Target, coiled-coil-helix-coiled-coil-helix domain-containing protein 7 from Araneoidea (possibly one domain of it): MADFHQISNAERYEEAKKQFKERSERINPCVKERDLSLKCLDEFYYARRKCQPFFDNYNNCRKFWNFVTKERRKEGIKPYIPPPEEREQLKTEYLPRFKA
Starting binder, a 94-residue minibinder: MSKKEKKKKKARKLLIEIKYELEDLLGGDLFDEEYEDEIEPISKDELEYMIQEMLEKLGKVLEYHPEIDKKDVEKDIKEYIEYIKKEFEKKNKK

Backbone model:
């Protein structure tokens, strides 16, 4: 078993939090949509029905970028997960193919 | 809104946050060896941060929603955490 334990040093904890956030932004193209869904819950006193469009938006964002990643893997285009700086251009390129 | 309703809504948001954190840890839809050379390995510190955060949030969910069988939930979570630690060790031995 690996020697895992709680991070007790505040400096190490904040660095680990920063590293995890940066990793998440590289592997999840939909961090903004995720955060908007959570902000909706805060704003509408956790009224799930009013926030359903935000959850749907996040789910649709995930479906689209998973489609793009799978297409790039089939074509051998690395990196398969689109880098953040290419995502706007790739959205324009792949959105018609996803909706077809 | 009643005090019970506020607690249930806080628990619901905490559960959604945990779900999002697990999705990030597993690489979104699936944690897959086909993406292994693209997804940076999670570091020990990052994994410990995530486990620490999820355990704190689950503790609050159990406090806010006492109808949940605490023993069953804790058992399932510990088993999943042990699975993740095992996968981490396998990747670091290579």
């Amino acid at each position: 078993m690996a020697d895992f334990h709680q991070i007790s040093n505040a400096e190490r904890y904040e660095e680990a939090k920063k590293q995890f956030k940066e990793r998440s932004e590289r592997i999840n193209p939909c961090v903004k949509e995720r955060d908007l869904s959570l902000k909706c819950l805060d704003e509408f006193y956790y009224a799930r029905r009013k926030c359903q469009p935000f959850f749907d938006n996040y789910n649709n964002c995930r479906k689209f970028w998973n489609f793009v990643t799978k297409e790039r893997r089939k074509e051998g285009i690395k990196p398969y997960i689109p880098p953040p700086e290419e995502r706007e251009q790739l959205k324009t390129e792949y959105l018609p193919r996803f909706k077809a | 809104m009643s005090k019970k309703e506020k607690k249930k809504k806080k628990a619901r948001k905490l559960l959604i946050e945990i779900k999002y954190e697990l999705e990030d840890l597993l690489g979104g839809d699936l944690f897959d060896e086909e993406y292994e050379d693209e997804i940076e390995p999670i570091s020990k510190d990052e994994l410990e941060y995530m486990i620490q955060e999820m355990l704190e949030k689950l503790g609050k969910v159990l406090e806010y929603h006492p109808e949940i069988d605490k023993k069953d939930v804790e058992k399932d979570i510990k088993e999943y955490i042990e699975y993740i630690k095992k996968e981490f060790e396998k990747k670091n031995k290579k």

Everything here is computed: the structures are models, and each verdict comes from a prediction model's scoring of the interface, not from an assay.

What does the binder face? The target offers greasy and aromatic side chains, among them Phe4, Ile7, Tyr13, Phe20, Leu38 and Tyr58, with many positive charges between them, including Arg12, Arg23, Arg34 and Arg73. In the starting model, the binder's helix 1 runs along Leu38 and Tyr58, its helix 2 covers Phe20 and the Phe4 to Ile7 stretch, and the loop between them reaches Arg23, Arg73 and the target's tail at Pro79 to Ile81. The starting binder is our first current lead.

## Leu25 and Ile42

Sort Leu25Gln + Ile42Asp, written Leu25→Gln + Ile42→Asp, into one of three bins: stronger binder, weaker binder, or no change. Weaker, and by a large predicted margin, so the lead stays. In the lead, Leu25 on helix 1 grazes the target's Arg23, while Ile42 in the loop rests on Phe20 and Arg23. The mutant gives no reliable model, so its new contacts can't be read. Perhaps polar and charged groups suit the greasy face of Phe20 poorly; the two mutations can't be separated.

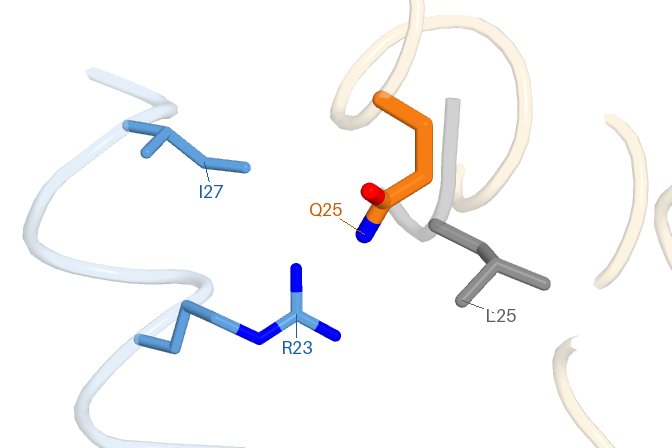
Leu25→Gln, with the old side chain in gray, the new one in orange and the target's Arg23 and Ile27 in blue. Each close-up shows one of several predicted models, with close polar atoms joined by dashes; a bond that most other predictions lack is treated as absent in the text.

## Glu17, Glu40 and Phe88

Is the Glu17→Tyr + Glu40→Asn + Phe88→Tyr mutant worse at binding the target than the current lead? Yes, it is predicted to be worse, and the lead stays. Before the change, helix 1's Glu17 lies on the target's Leu38, the loop's Glu40 forms a salt bridge with Arg26 and a backbone hydrogen bond to Arg23, and helix 3's Phe88 covers Phe4. The mutant's pose is too uncertain to show what replaces them. Asn40 carries no charge to pair with Arg26, which may contribute, but three mutations share this result.

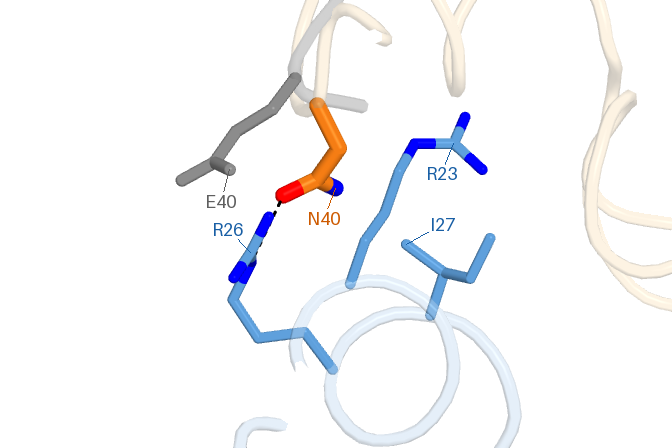
Glu40→Asn, shown with the target's Arg23, Arg26 and Ile27.

## Met50

Could Met50→Ala give the target a stronger partner than the current lead? Yes, a stronger partner, by prediction, and Ala50 is carried forward. This helix 2 residue sits on the target's Phe20 before and after. Nearby, Leu47 and Glu48 even lose their contacts with Phe4, so the contact list doesn't explain the gain. One inference is that a small nonpolar side chain is enough beside Phe20.

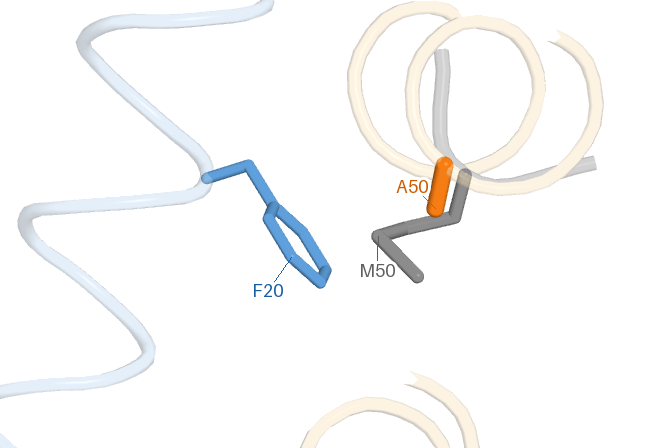
Met50→Ala beside the target's Phe20.

## Lys13, Asp37 and Tyr49

Does Lys13→Tyr + Asp37→Ser + Tyr49→Ile strengthen or weaken the complex with the target? It weakens it, with a large predicted drop, and the lead stays. On helix 1, Lys13 gives up a salt bridge with the target's Asp42, and Tyr13 leans on Leu38 and Leu41 instead. In the loop, Asp37 gives up a salt bridge with Arg73, and Ser37 finds nothing in its place. On helix 2, Ile49 still meets the target's Tyr13, Ala16 and Lys17 but no longer Phe20. Losing two charge pairs and an aromatic ring plausibly hurts, in shares we can't assign.

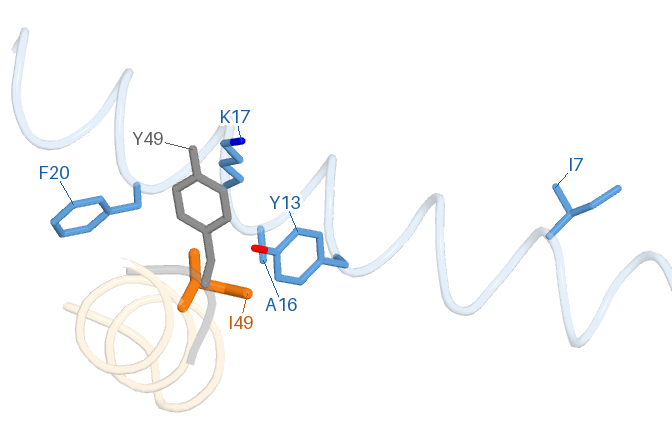
Tyr49→Ile, with the target's Ile7, Tyr13, Ala16, Lys17 and Phe20.

## Leu25 and Ala50

Which direction does the affinity for the target move with Leu25→Trp + Ala50→Tyr? Downward, and far, in the prediction; the lead stays. Both new rings, on helices 1 and 2, lie against the target's Phe20. Around them, though, Asp24 loses its backbone hydrogen bond to Arg23, Ile42 leaves Arg23, and Glu23 loses its hydrogen bond to Tyr58. New contacts from Glu38 and Ile39 don't make up for this. Perhaps two large side chains crowd the space around Phe20, though the pair doesn't show which matters more.

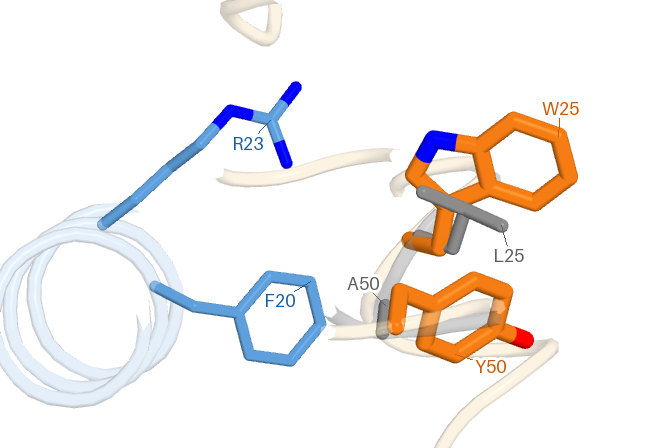
Leu25→Trp and Ala50→Tyr around the target's Phe20 and Arg23.

## Arg12

Is the Arg12→Trp mutant a poorer binder of the target than the current lead? No, an equivalent binder, as far as the prediction can tell, so the lead stays. The binder's Arg12, on helix 1, only brushes the target's Tyr46 and Arg48, and its charge matches that of Arg48. Trp12 removes the like charge and rests on Arg48 more fully. That this changes so little suggests the spot counts for little.

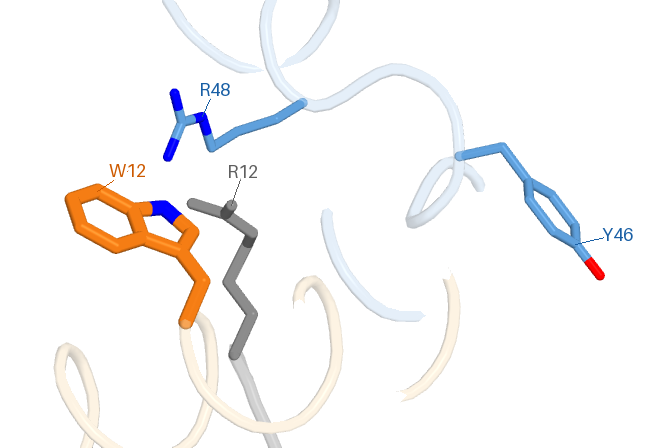
Arg12→Trp near the target's Tyr46 and Arg48.

## Lys4, Gly27 and Ile81

Into which bin does Lys4→Arg + Gly27→Met + Ile81→Leu go: stronger, weaker, or no change? No change is predicted, and the lead stays. The binder's residues 4 and 81 have no lasting contact with the target in either version. In the loop, Gly27 skims the target's Ile27 and Arg62, whereas Met27 settles against both and Asn28. Elsewhere, Asp37 gains a salt bridge with Lys78, but Glu23 loses its hydrogen bond to Tyr58 and Asp24 its backbone hydrogen bond to Arg23. Gains and losses may simply offset.

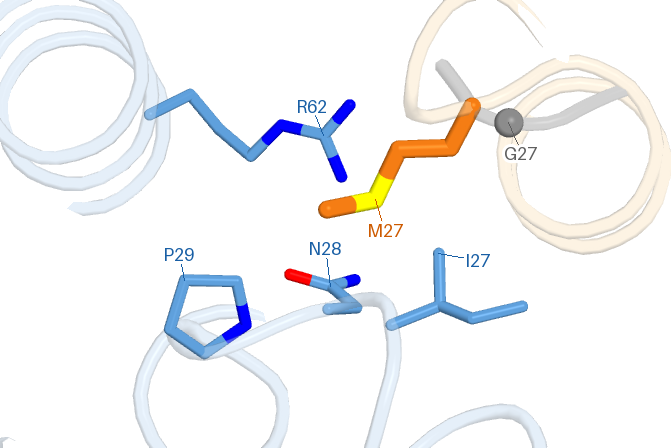
Gly27→Met, with the target's Ile27, Asn28, Pro29 and Arg62.

## Glu5, Glu34 and Ile81

Is the Glu5→Gln + Glu34→Gln + Ile81→Ser mutant worse at binding than the current lead? No, it is predicted to be equivalent, and the lead stays. The binder's residues 5 and 81 are again clear of the target. The loop's Glu34 skims the target's Arg73, and Gln34 makes a backbone hydrogen bond to it. Hydrogen bonds from Glu23 to Tyr58 and from Asp29 to Asn66 disappear. A negative charge at 34 seems dispensable in this setting.

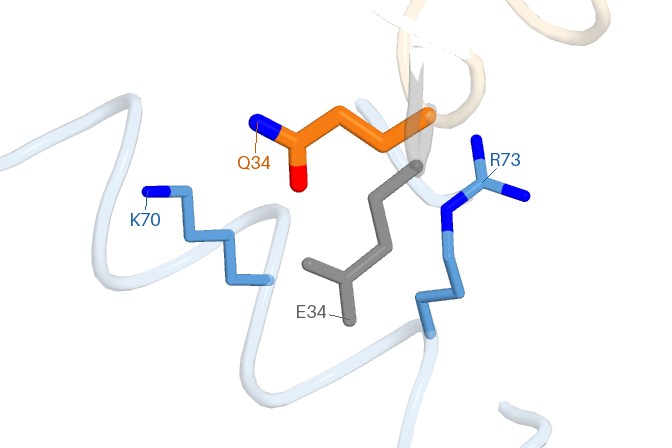
Glu34→Gln near the target's Lys70 and Arg73, with the old binder laid onto the new pose.

## Lys9 and Arg12

Would Lys9→Arg + Arg12→Asp make the target a stronger partner than the current lead does? No, an equivalent one, the model predicts, and the lead stays. At the start of helix 1, Lys9 lies on the target's Tyr45, while Arg9 shifts to Tyr46 and Ala47. Asp12 might be expected to attract Arg48, yet it makes no lasting contact; Ile16 touches Arg48 instead. An opposite charge that doesn't reach its partner probably adds little.

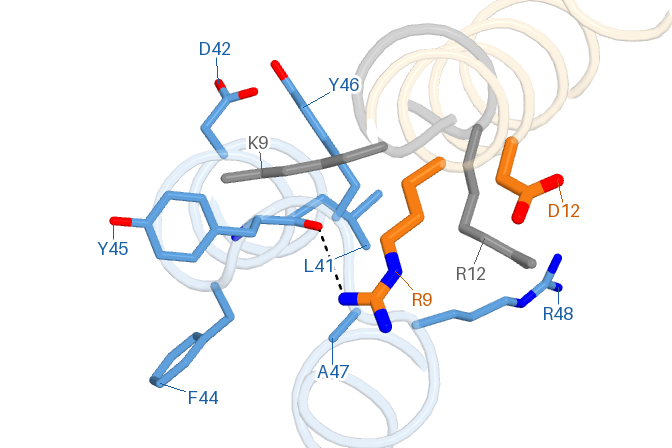
Lys9→Arg and Arg12→Asp, with target residues Leu41, Asp42 and Phe44 to Arg48.

## Glu46 and Glu48

Does Glu46→Ala + Glu48→Ala strengthen or weaken the complex? It strengthens it, in the prediction, and both alanines join the lead. On helix 2, Ala46 still touches the target's Gln19 and Phe20, as Glu46 does, and Ala48 still touches Ile7. Nearby, Ser43 gains a hydrogen bond to Gln19, Glu40 now rests on Arg23, and Asp45 on Ile7, while Glu23 loses its bond to Tyr58. Glutamate's charge may gain little beside Phe20 and Ile7, but the pair doesn't show which alanine helps.

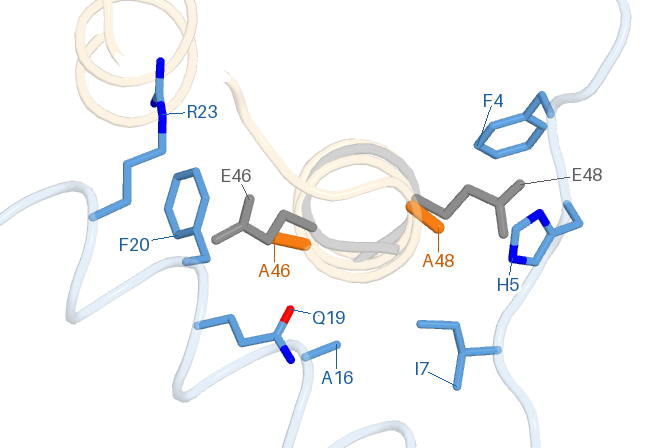
Glu46→Ala and Glu48→Ala, with target residues including Ile7, Gln19 and Phe20.

## Gly27, Asp45 and Asp76

Which way does affinity move with Gly27→Trp + Asp45→Trp + Asp76→Glu? Downward, by a large predicted step, and the lead stays. Trp27, in the loop, covers the target's Ile27, Asn28 and Pro29. On helix 2, Trp45 gives up Asp45's salt bridge with Arg12 and its contact with Ile7, resting on Arg12 and Ala16. On helix 3, Glu76 loses a faint touch on Arg48. Tyr35 gains Tyr80 and Ile81, yet Leu25 loses its backbone hydrogen bond to Arg23. The contacts don't settle the cause; Trp27 may be too bulky for its loop.

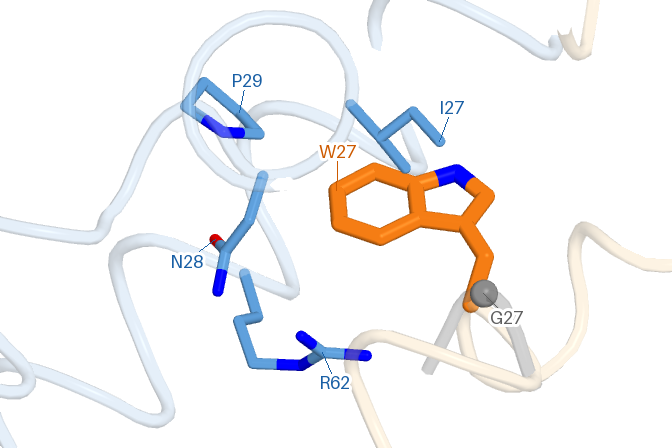
Gly27→Trp, with the target's Ile27, Asn28, Pro29 and Arg62.

## Tyr49 and Ala50

Is the Tyr49→His + Ala50→Asp mutant a poorer binder of the target than the current lead? Yes, a far poorer one by prediction, and the lead stays. On helix 2, Tyr49 touches the target's Tyr13, Ala16, Lys17 and Phe20; His49 keeps only Lys17. Asp50 still sits against Phe20, now with a charge. Ala46 also leaves Gln19, and Asp45 leaves Ile7. A charge facing an aromatic ring is a likely part of the problem, though the two mutations come together.

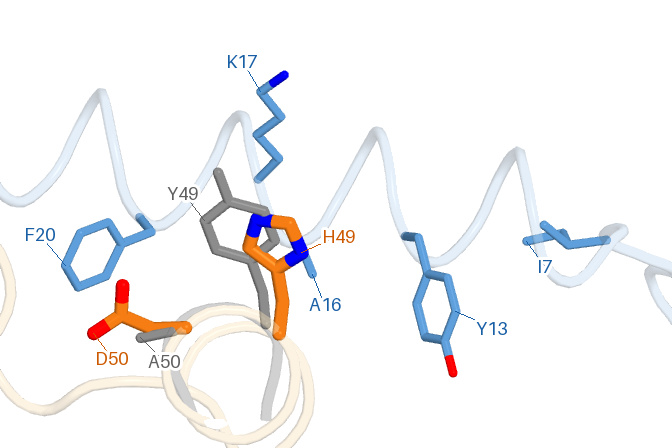
Tyr49→His and Ala50→Asp, with the target's Ile7, Tyr13, Ala16, Lys17 and Phe20.

## Asp29

Stronger, weaker, or no change: where does Asp29→Gly belong? No change, the prediction says, and the lead stays. In the loop, Asp29 only skims the target's Arg62 and Asn66, and Gly29 has no side chain to reach them. So faint a contact probably leaves little to lose.

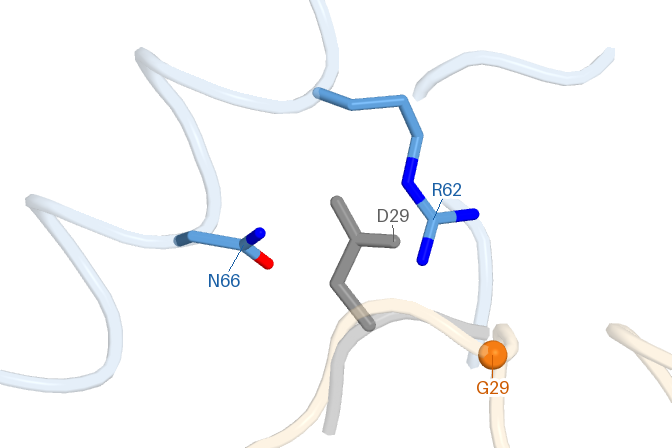
Asp29→Gly near the target's Arg62 and Asn66.

## Lys9 and Ile39

Is the Lys9→Arg + Ile39→Val mutant worse than the current lead? No, it is predicted to be equivalent, and the lead stays. Arg9 trades a light touch on the target's Tyr45 for a fuller one on Tyr46, and the loop's Val39 skims Arg23 just as Ile39 does. Ile16 gains Phe55 while Leu25 leaves Phe20. Both mutations keep the character of the side chain, positive for positive and greasy for greasy, which fits a flat result.

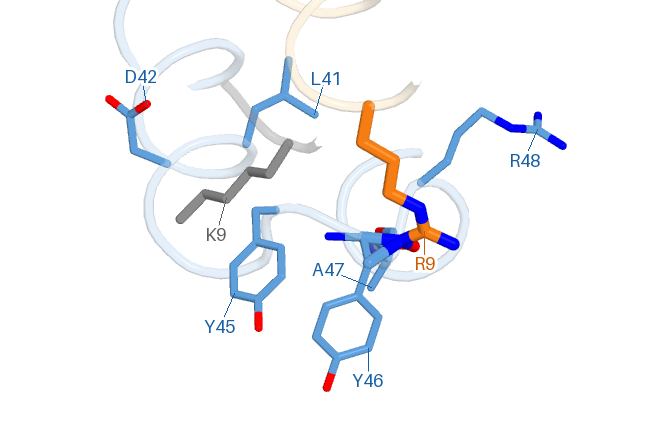
Lys9→Arg, with target residues including Tyr45, Tyr46 and Arg48.

## Lys9, Tyr49 and Glu53

Does the target get a stronger partner from Lys9→Glu + Tyr49→His + Glu53→Asp? No, an equivalent one is predicted, and the lead stays. Glu9 forms a salt bridge with the target's Arg48. His49 keeps all four of Tyr49's neighbors and adds a hydrogen bond to Tyr13, while Asp53, one carbon shorter than Glu53, loses its own bond to Tyr13. So histidine at 49 can be tolerated here. That casts some suspicion on Asp50 in the earlier pair, without proving it.

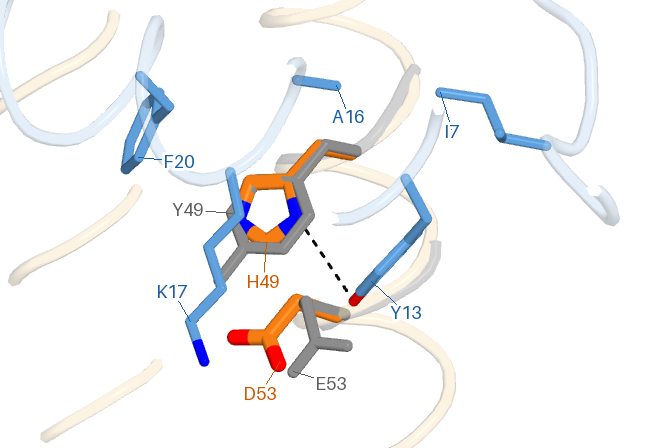
Tyr49→His and Glu53→Asp, with the target's Ile7, Tyr13, Ala16, Lys17 and Phe20.

## Tyr20

Does Tyr20→Phe strengthen or weaken the complex? Neither, according to the prediction, and the lead stays. On helix 1, Phe20 of the binder loses the hydroxyl and with it a hydrogen bond to the target's Ser37. It still rests on Arg34, Leu38 and Tyr58, and Glu23 gains a hydrogen bond to Tyr58. The ring probably matters more here than the hydroxyl.

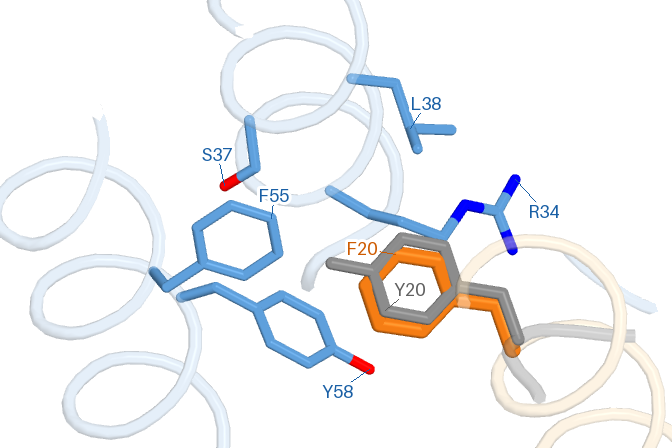
Tyr20→Phe, with the target's Arg34, Ser37, Leu38, Phe55 and Tyr58.

## Leu25 and Ala46

Which direction does affinity take with Leu25→Ala + Ala46→Gln? Nowhere; it is predicted to stay put, and so does the lead. Leu25 rests on the target's Phe20 and makes a backbone hydrogen bond to Arg23, while Ala25 merely skims both. Gln46 stays on Gln19 and Phe20 and adds a side-chain hydrogen bond to Gln19's backbone, though Ser43 loses its own bond to Gln19. A loss at 25 and a gain at 46 may cancel, but the pair can't confirm it.

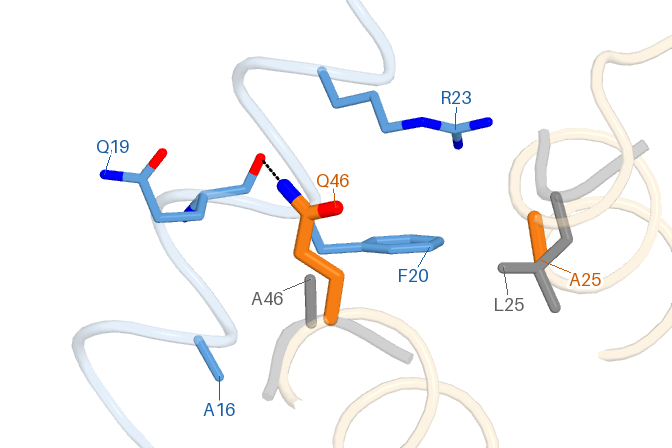
Leu25→Ala and Ala46→Gln, with the target's Ala16, Gln19, Phe20 and Arg23.

## Leu30

Is the Leu30→Ile mutant a poorer binder than the current lead? No, an equivalent binder by prediction, and the lead stays. In the loop, Leu30 lies against the target's Thr69 and Ile81; Ile30 holds neither. Leu25 also leaves Phe20, and Met1 leaves Tyr45. These losses would suggest a drop, so the contacts don't explain the flat result.

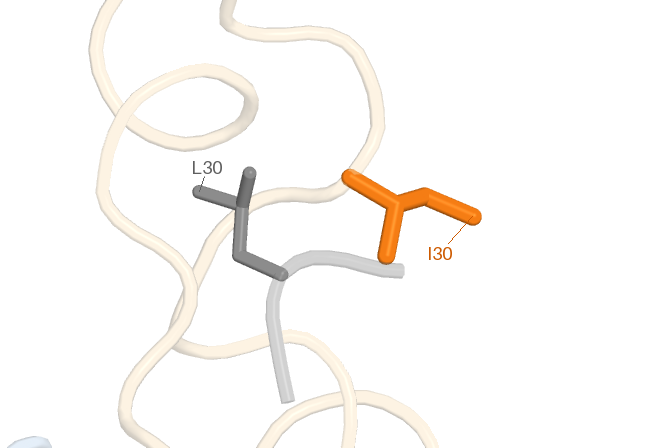
Leu30→Ile, with the old binder laid onto the new pose and no target residue close enough to be drawn.

## Lys8, Leu30 and Asp45

And Lys8→Asn + Leu30→Tyr + Asp45→Trp: stronger, weaker, or no change? Stronger, the model predicts, and all three mutations enter the lead. Residue 8 on helix 1 has no lasting contact either way. Tyr30 stays on the target's Thr69 and Ile81 and adds hydrogen bonds to Asn66 and Thr69. Trp45 loses the salt bridge with Arg12 but still covers Arg12 and Ile7. Asp29 now meets Asn66, and Glu34 meets Arg73. Tyrosine's mix of ring and hydroxyl may suit the spot at 30, though the credit stays shared.

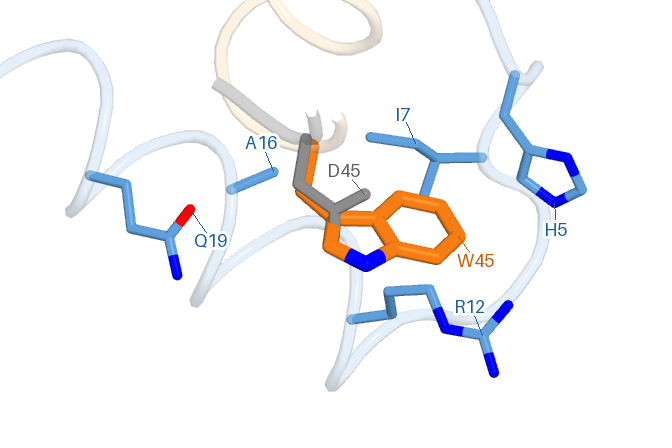
Asp45→Trp, with the target's His5, Ile7, Arg12, Ala16 and Gln19.

## What this target wants

This mutant is the overall best, predicted to bind far better than the starting design. It carries Lys8→Asn, Leu30→Tyr, Asp45→Trp, Glu46→Ala, Glu48→Ala and Met50→Ala.

Final binder: MSKKEKKNKKARKLLIEIKYELEDLLGGDYFDEEYEDEIEPISKWALAYAIQEMLEKLGKVLEYHPEIDKKDVEKDIKEYIEYIKKEFEKKNKK

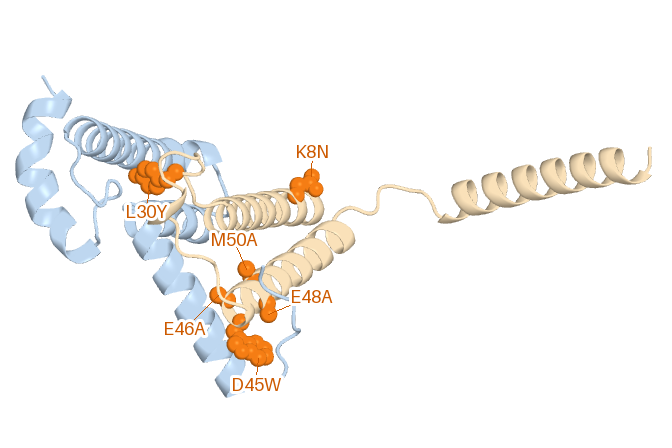
The whole final complex, with the target in pale blue, the binder in pale orange and the side chains that differ from the start as orange spheres.

So what do the predictions favor? Around the target's Phe20, they favor small, uncharged side chains on helix 2. Alanine at 50 is the clearest case, since it wins alone; tyrosine and aspartate there both appear in much weaker mutants, each with a partner mutation. Alanines at 46 and 48 help as a pair, and glutamine at 46 is tolerated alongside Leu25→Ala.

Position 49 wants a ring that reaches Tyr13, Ala16, Lys17 and Phe20. Tyrosine serves, and histidine can when it keeps those contacts. Position 20 wants an aromatic ring against Leu38 and Tyr58, with or without the hydroxyl. At 30, tyrosine is promising beside Asn66 and Thr69. Tryptophan at 45 appears in one much weaker mutant and in the best one, so its value depends on its company or remains unproven.

Acidic loop residues suit the target's arginines: Glu40 pairs with Arg26, and Glu34 with Arg73, though glutamine at 34 is tolerated. Lys13 pairs with Asp42 and is best kept, as its only replacement comes in a much weaker triple. Positions 9, 12 and 29 look forgiving.

What should one avoid? Above all, charge or excess bulk near Phe20, and with less certainty, polar replacements at 25 and 42 or tryptophan at 27. More contact alone is no guide: several mutants gain contacts and are still predicted to bind less well.